Designing a minibinder against ribosomal protein bS6

The target is bS6, a protein of the small subunit of the bacterial ribosome. Its site here is a face of beta strands, bordered by loops and a short helical stretch.

Target sequence: MFARKYETIVIVNPESGEEGLDRALGRMREALESTGGREVRLEDWGVRRLAYELGKSTKGHYLYMLFLGANTTVVEMERLLQITEPVLKYQTILLEDRVAIEAFDFEAASKELSVMGRQSQRQEVSA

The starting binder is a helical protein of 64 residues: NFLEEIRSVKDPKERLKYYYQTAEMFKAGKAAATSEESIRQREKALKQLAELEKEIRREIEEQQ

Folding the sequences together gives this model.
């Protein structure tokens, strides 16, 4: 069985706090569940200054998700994110068009850290 | 398509702002990339955005 591998970055209004993050994450997971997608990795990149004001915010809380799914997964995820008020912007990239699910190493992929994730881990002194 | 989304912004000064935010997201994703394909796709997108920036700035100058 084959899937596609995607990355989605979501910018959430930092003034909405944990509730806004939970709503954005919940929408992404809802899209995965409804389309048979699989979350692979979630990274919290923290609050960062925006290149320009989005709505009334000059800062944004960045979330990153690596996942397997189909084009319908992305369509649904972006539809839900678009109607989720704390979400300021999102961006999805197709990384791999054809992934054999049975051969995909979820454990290895979930443990890989981006440069952003490695930077956050060092600051928190986490294992 | 991210290029079409940016091009749909009528005011070129606002379009330039959308360009910056979009480019920053591709740069952040490139910095996060764990695969050559992610890097390659983000580099390709950044090259396309660089050409779009030139178009936007030229339009702004023509309005001056």
């Amino acid at each position: 069985m084959f899937a596609r591998k995607y990355e989605t970055i979501v910018i959430v209004n930092p003034e909405s706090g944990e509730e806004g993050l939970d709503r954005a994450l919940g929408r992404m997971r809802e899209a995965l569940e409804s389309t048979g997608g699989r979350e692979v990795r979630l990274e919290d990149w923290g609050v960062r200054r925006l290149a320009y004001e989005l709505g009334k915010s000059t800062k944004g809380h960045y979330l990153y998700m690596l996942f397997l799914g189909a084009n319908t997964t992305v369509v649904e995820m972006e539809r839900l994110l678009q109607i989720t008020e704390p979400v300021l912007k999102y961006q999805t990239i197709l990384l791999e068009d054809r992934v054999a699910i049975e051969a995909f190493d979820f454990e290895a992929a979930s443990k890989e850290l981006s440069v952003m994730g490695r930077q956050s881990q060092r600051q928190e002194v986490s294992a | 398509n991210f290029l079409e989304e940016i091009r749909s912004v009528k005011d070129p000064k606002e379009r330039l702002k959308y360009y910056y935010q979009t480019a920053e997201m591709f740069k952040a994703g490139k910095a996060a990339a764990t695969s050559e394909e992610s890097i390659r796709q983000r580099e390709k997108a950044l090259k396309q955005l660089a050409e779009l920036e030139k178009e936007i700035r030229r339009e702004i100058e023509e309005q001056q």

Every structure here is computed, and every verdict on binding is a prediction from a modelled interface, not a measurement.

The binder initially docks through its second and third helices. Its Met25 and Phe26 lie on the target's strands, and its Arg42 forms a salt bridge with target Glu7. Each design makes swaps in the current lead, at first this starting binder, and is compared with it.

The first design swaps glutamate 24 to glutamine and arginine 42 to tyrosine, and is predicted to bind better. In helix 2, Glu24 only grazes target Ala51, whereas Gln24, whose amide can donate hydrogen bonds, bonds to the backbone of target Ala51 and Tyr52. In helix 3, Tyr42 replaces the Glu7 salt bridge with a hydrogen bond, gives up a bond to target Gln91 and still rests on target Ile93. Neither swap can be credited alone, and both enter the current lead.

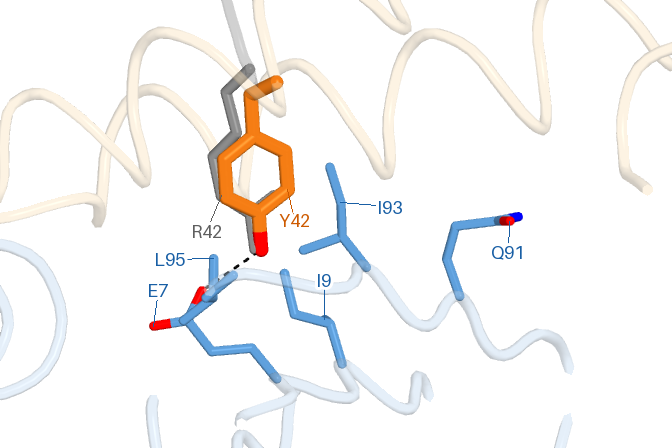
Arginine 42 to tyrosine, with the old side chain gray, the new one orange, and target residues including Glu7, Gln91 and Ile93 blue. Dashes in these pictures mark polar contacts in a single prediction; the text counts only contacts that most of the models share.

With alanine 32 to glycine, the complex is likely looser. Ala32, in helix 2, packs against target Trp45 and Met116 and makes a backbone hydrogen bond with target Val115. Glycine loses these contacts, plausibly because it lacks the methyl group and makes a helix more flexible.

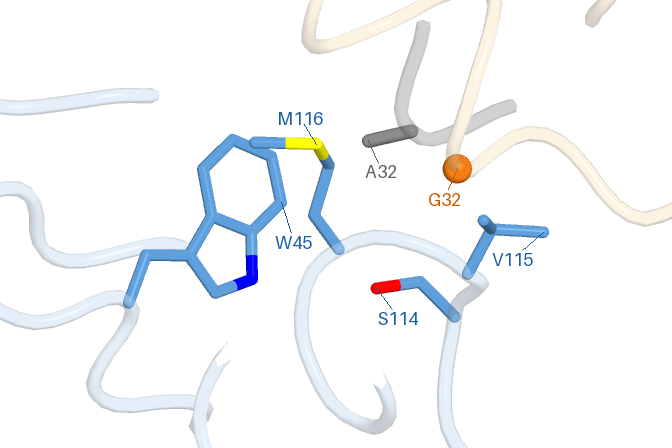
Alanine 32 to glycine, with target Trp45, Val115 and Met116.

After phenylalanine 26 to tyrosine, predicted binding deteriorates sharply. Phe26 lies against target Gln91 and Ile93, and the variant yields no reliable docked structure. The added hydroxyl may lack room or a polar partner.

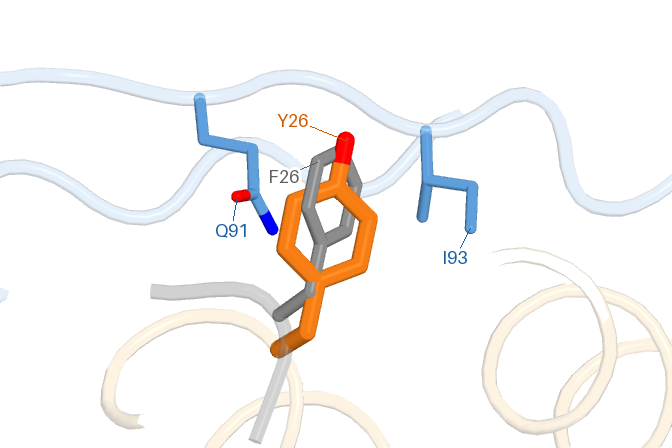
Phenylalanine 26 to tyrosine, with target Gln91 and Ile93.

For glutamine 21 to serine with phenylalanine 26 to tryptophan, the model expects binding to fall steeply. Gln21, in helix 2, normally touches target Tyr52, Leu54 and Lys89. The binder again cannot be placed with confidence. A larger ring at 26 may fit poorly, but the shortened residue 21 could also contribute.

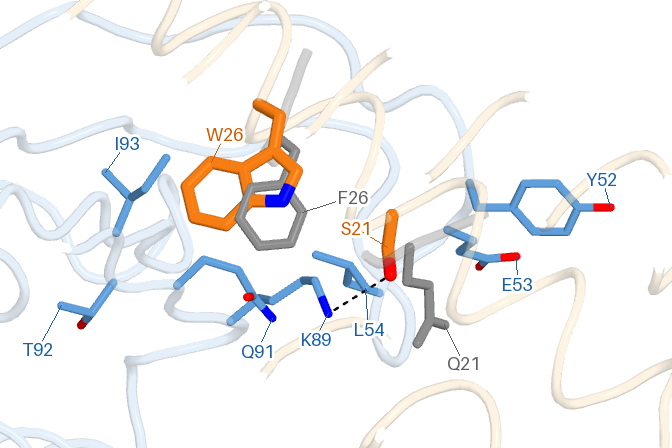
Glutamine 21 to serine and phenylalanine 26 to tryptophan, with target Tyr52, Leu54, Gln91 and Ile93.

If the binder takes tyrosine 20 to arginine and tyrosine 42 to arginine, its complex is expected to form less readily. Arg42 restores the salt bridge with target Glu7, but in helix 2, Arg20 loses the contact Tyr20 makes with target Tyr52. Binder Gln24 also loses its bond to that residue's backbone, and the regained charge pair apparently does not compensate.

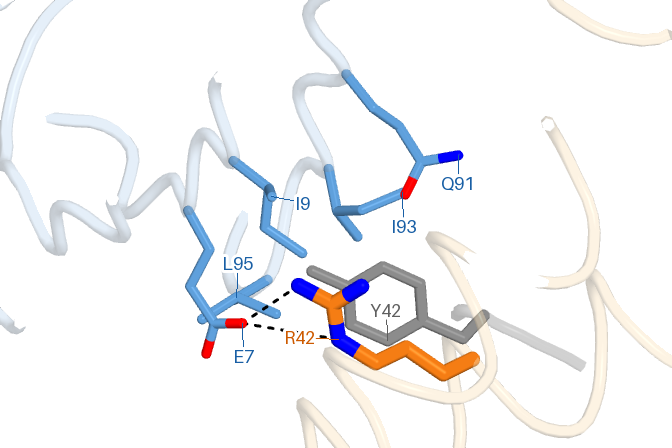
Tyrosine 42 to arginine, with target Glu7 and Ile93.

The design with glutamate 37 to aspartate is predicted to bind worse. Glu37, in helix 3, just brushes target Leu95, while the shorter Asp37 sits near the like charge of target Glu96. Repulsion may contribute, as may binder Gln24 again losing its bond to target Tyr52.

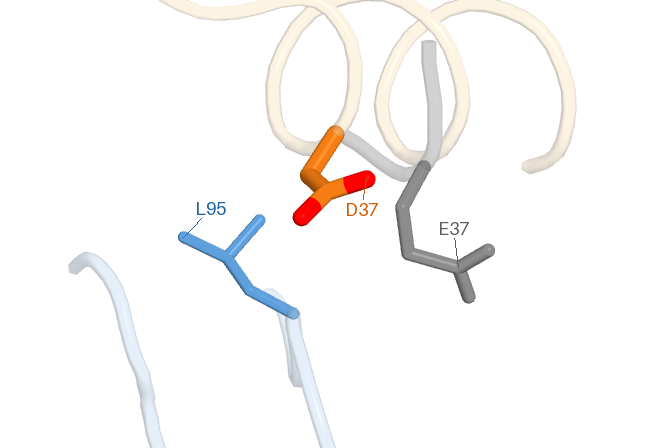
Glutamate 37 to aspartate, with target Leu95.

With methionine 25 to isoleucine, the complex is likely much tighter. Both side chains pack against target Ile9, Ile11, Tyr90 and Gln91, and in this model isoleucine drops the contact with target Lys89, so the contacts hardly explain the gain. A stiffer, branched side chain may suit this largely hydrophobic patch. Ile25 joins the current lead.

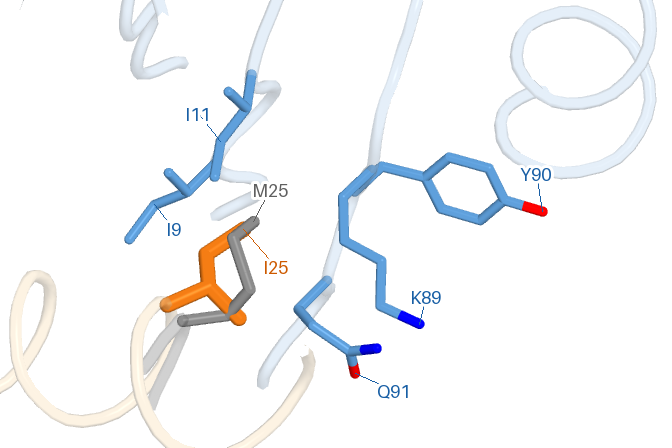
Methionine 25 to isoleucine, with target Ile9, Ile11, Tyr90 and Gln91.

After phenylalanine 2 to valine and tyrosine 20 to glutamate, predicted binding deteriorates greatly, and no trustworthy complex emerges. Phe2, in helix 1, scarcely reaches target Gln91, while Tyr20 rests on target Tyr52. Losing that aromatic pairing is one possible cause, and disturbing the binder's own fold is another.

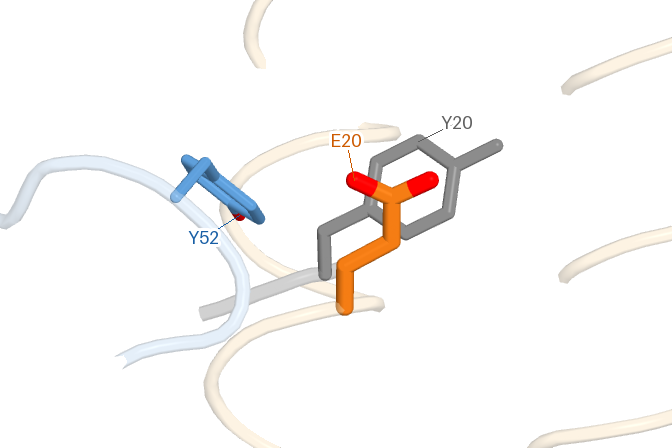
Tyrosine 20 to glutamate, with target Tyr52.

For glutamine 24 to valine with glutamine 41 to methionine, the model expects a large fall in binding. The binder docks differently: residue 24 leaves the target's Tyr52 loop for Ile9, Trp45 and Tyr64, and residue 41, in helix 3, moves from target Ile93 and Leu95 to Leu54. Valine's side chain cannot hydrogen-bond to the loop, which may help explain the shift.

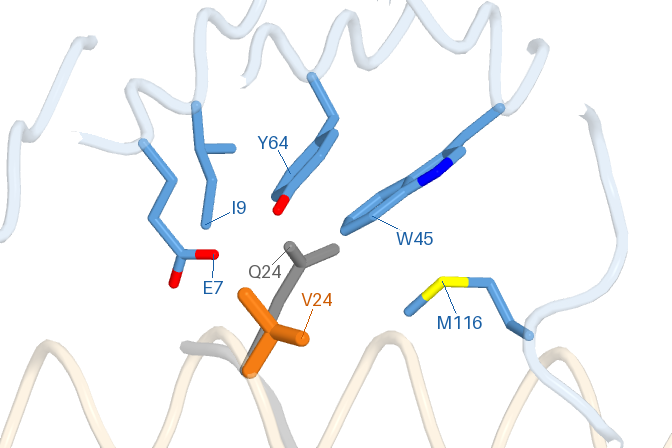
Glutamine 24 to valine, with the old binder laid onto the new pose, and target Ile9, Trp45 and Tyr64.

If the binder takes isoleucine 25 to asparagine and alanine 32 to valine, its complex is expected to form far less readily. Asn25 hydrogen-bonds to target Tyr62 and Gln91 but abandons Ile9 and Ile11, probably a poor trade on a greasy surface. Val32 keeps touching target Trp45 and Met116 but loses the backbone bond to Val115.

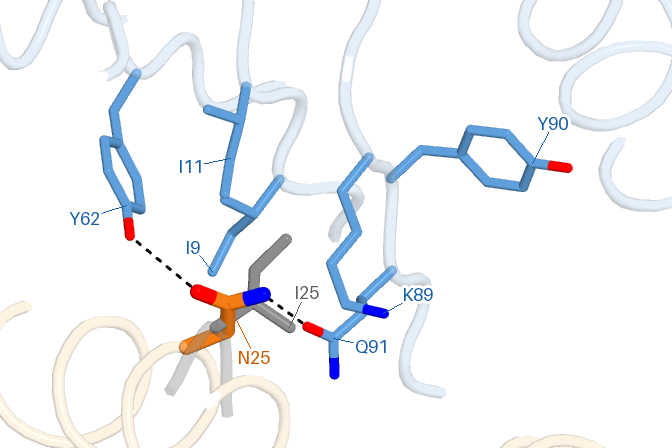
Isoleucine 25 to asparagine, with target Ile9, Ile11, Tyr62 and Gln91.

The design with tyrosine 20 to arginine alone is predicted to bind much worse. Arg20 still contacts target Tyr52, and the only contact lost is between binder Ile25 and target Tyr90. That leaves the size of the drop unexplained, though a flexible, charged chain may be a poor substitute for a ring.

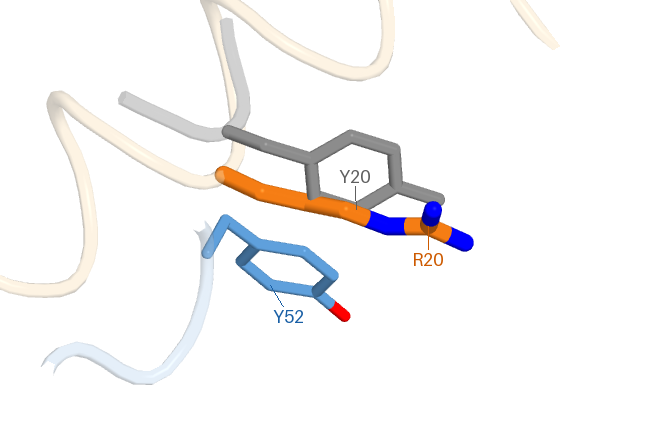
Tyrosine 20 to arginine, with target Tyr52.

With isoleucine 25 to leucine and tyrosine 42 to histidine, the complex is likely about as tight as before. Leu25 covers the same hydrophobic patch plus target Lys89, and His42 stays on target Ile93 without bonding to Glu7. Both swaps may be tolerated, or their effects may cancel. The current lead stays.

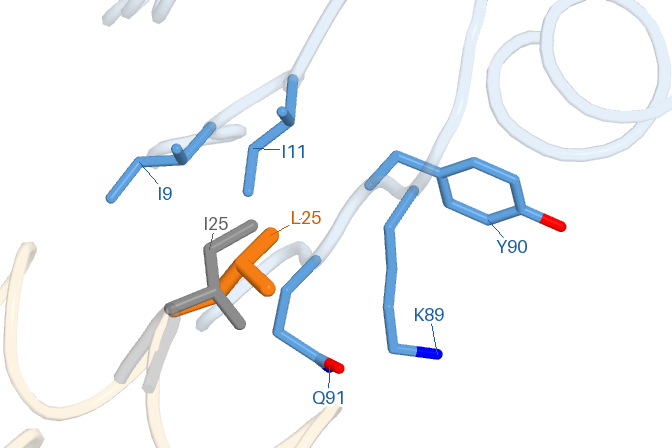
Isoleucine 25 to leucine, with target Ile9, Ile11 and Lys89.

After alanine 32 to valine alone, predicted binding deteriorates. Valine touches target Trp45, Ser114 and Met116, but the backbone bond to Val115 is again missing. Its branched bulk may hold the two backbones apart.

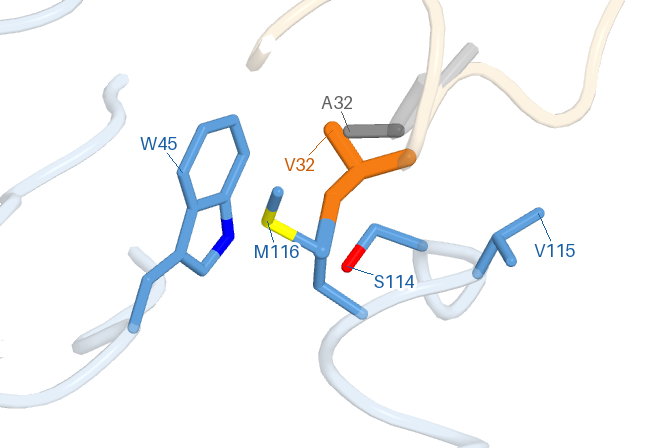
Alanine 32 to valine, with target Trp45, Ser114, Val115 and Met116.

For glutamine 41 to alanine, the model expects binding to rise. Alanine keeps the contact with target Ile93 and gives up Leu95. Nearby, binder Glu37 also leaves Leu95 and forms a salt bridge with target Lys5, though it comes close to Glu96. A small, helix-favoring residue may let helix 3 settle better. Ala41 enters the current lead.

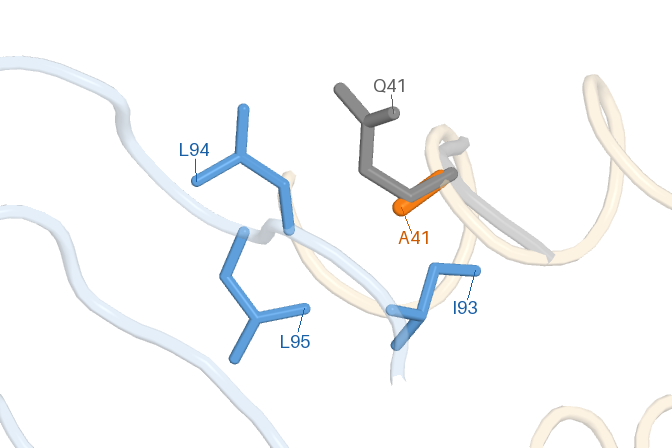
Glutamine 41 to alanine, with target Ile93 and Leu95.

If the binder takes phenylalanine 2 to glycine and glutamine 24 to serine, its complex is expected to form far less readily. The Gly2 backbone gains a hydrogen bond to target Gln91, and binder Glu5 pairs with target Lys89. Ser24, however, seems too short to bond to the backbone of target Ala51 and Tyr52, and removing Phe2 may add to the cost.

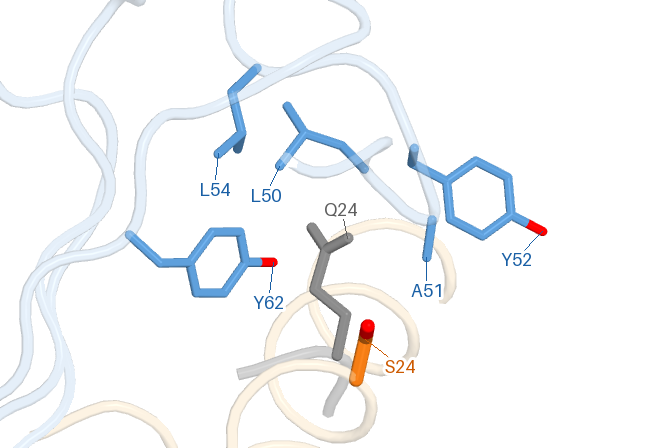
Glutamine 24 to serine, with target Leu50, Ala51 and Tyr52.

The design with tyrosine 20 to leucine and glutamine 21 to methionine is predicted to bind worse. Both new residues touch target Tyr52, and Met21 also touches Leu54, just as their predecessors do. The contacts offer no explanation, but hydrophobic character alone seems insufficient here.

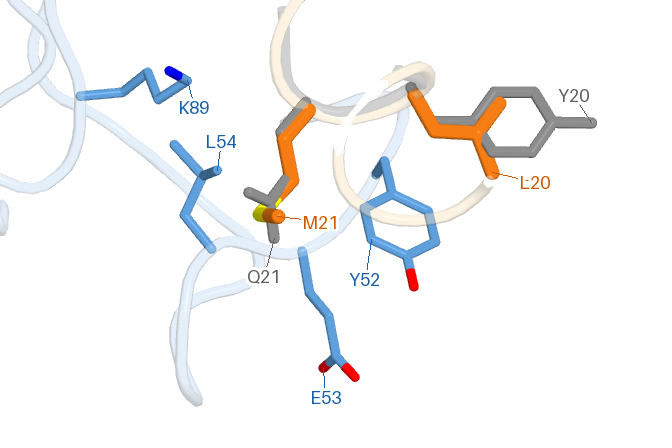
Tyrosine 20 to leucine and glutamine 21 to methionine, with target Tyr52 and Leu54.

With alanine 32 to glutamate, the complex is likely no different in strength. Glu32 loses the links to target Val115 and Met116 but keeps Trp45 and forms a salt bridge with Arg48. This may supply compensation that glycine and valine cannot. The current lead keeps alanine.

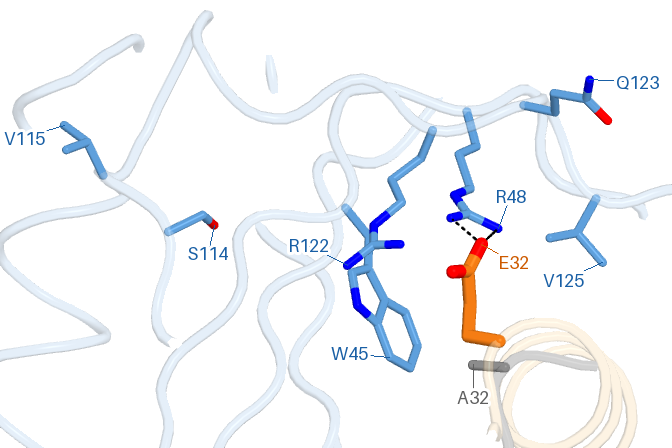
Alanine 32 to glutamate, with target Trp45, Arg48 and Val115.

After glutamate 37 to aspartate, now alongside Ala41, predicted binding remains comparable, and the swap is not kept. Either acid pairs with target Lys5 while lying near Glu96, and aspartate also touches Leu95. The salt bridge, absent when this swap was tried earlier, may explain why it is now tolerated.

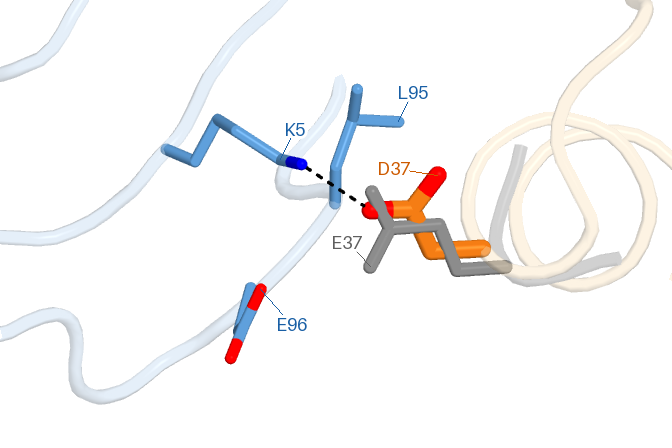
Glutamate 37 to aspartate, with target Lys5, Leu95 and Glu96.

The best design overall carries Gln24, Ile25, Ala41 and Tyr42. It is predicted to bind far better than the starting binder, with a confidently modelled interface.

Final sequence: NFLEEIRSVKDPKERLKYYYQTAQIFKAGKAAATSEESIRAYEKALKQLAELEKEIRREIEEQQ

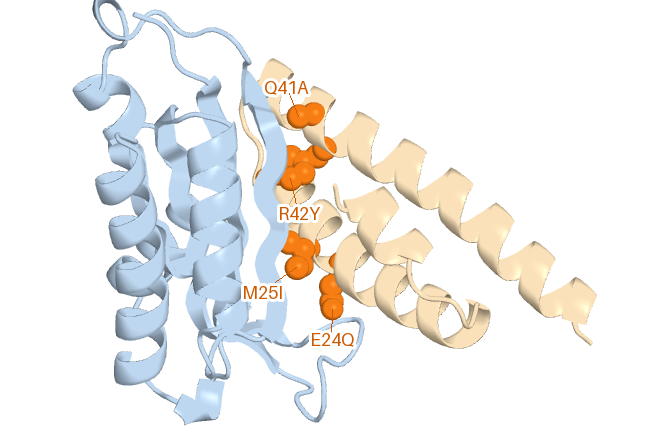
The whole final complex, with the target pale blue, the binder pale orange, and side chains that differ from the start as orange spheres.

The predictions favor an interface carried mainly by helix 2. Binder position 25 suits a branched hydrophobic residue over target Ile9 and Ile11, and position 26 suits phenylalanine against target Gln91 and Ile93. At the target's Tyr52 loop, they favor tyrosine at 20 and glutamine at 24, with its reach to the backbone. Position 32 takes alanine, or glutamate paired with target Arg48. In helix 3, the favored arrangement is a small residue at 41, a ring at 42 over target Ile93, and an acid at 37 near target Lys5.

The predictions argue against arginine at 20, tyrosine at 26, and glycine or valine at 32. Less certainly, because these swaps come in pairs, they also disfavor a polar residue at 25, a short side chain at 24, tryptophan at 26 and the loss of Phe2.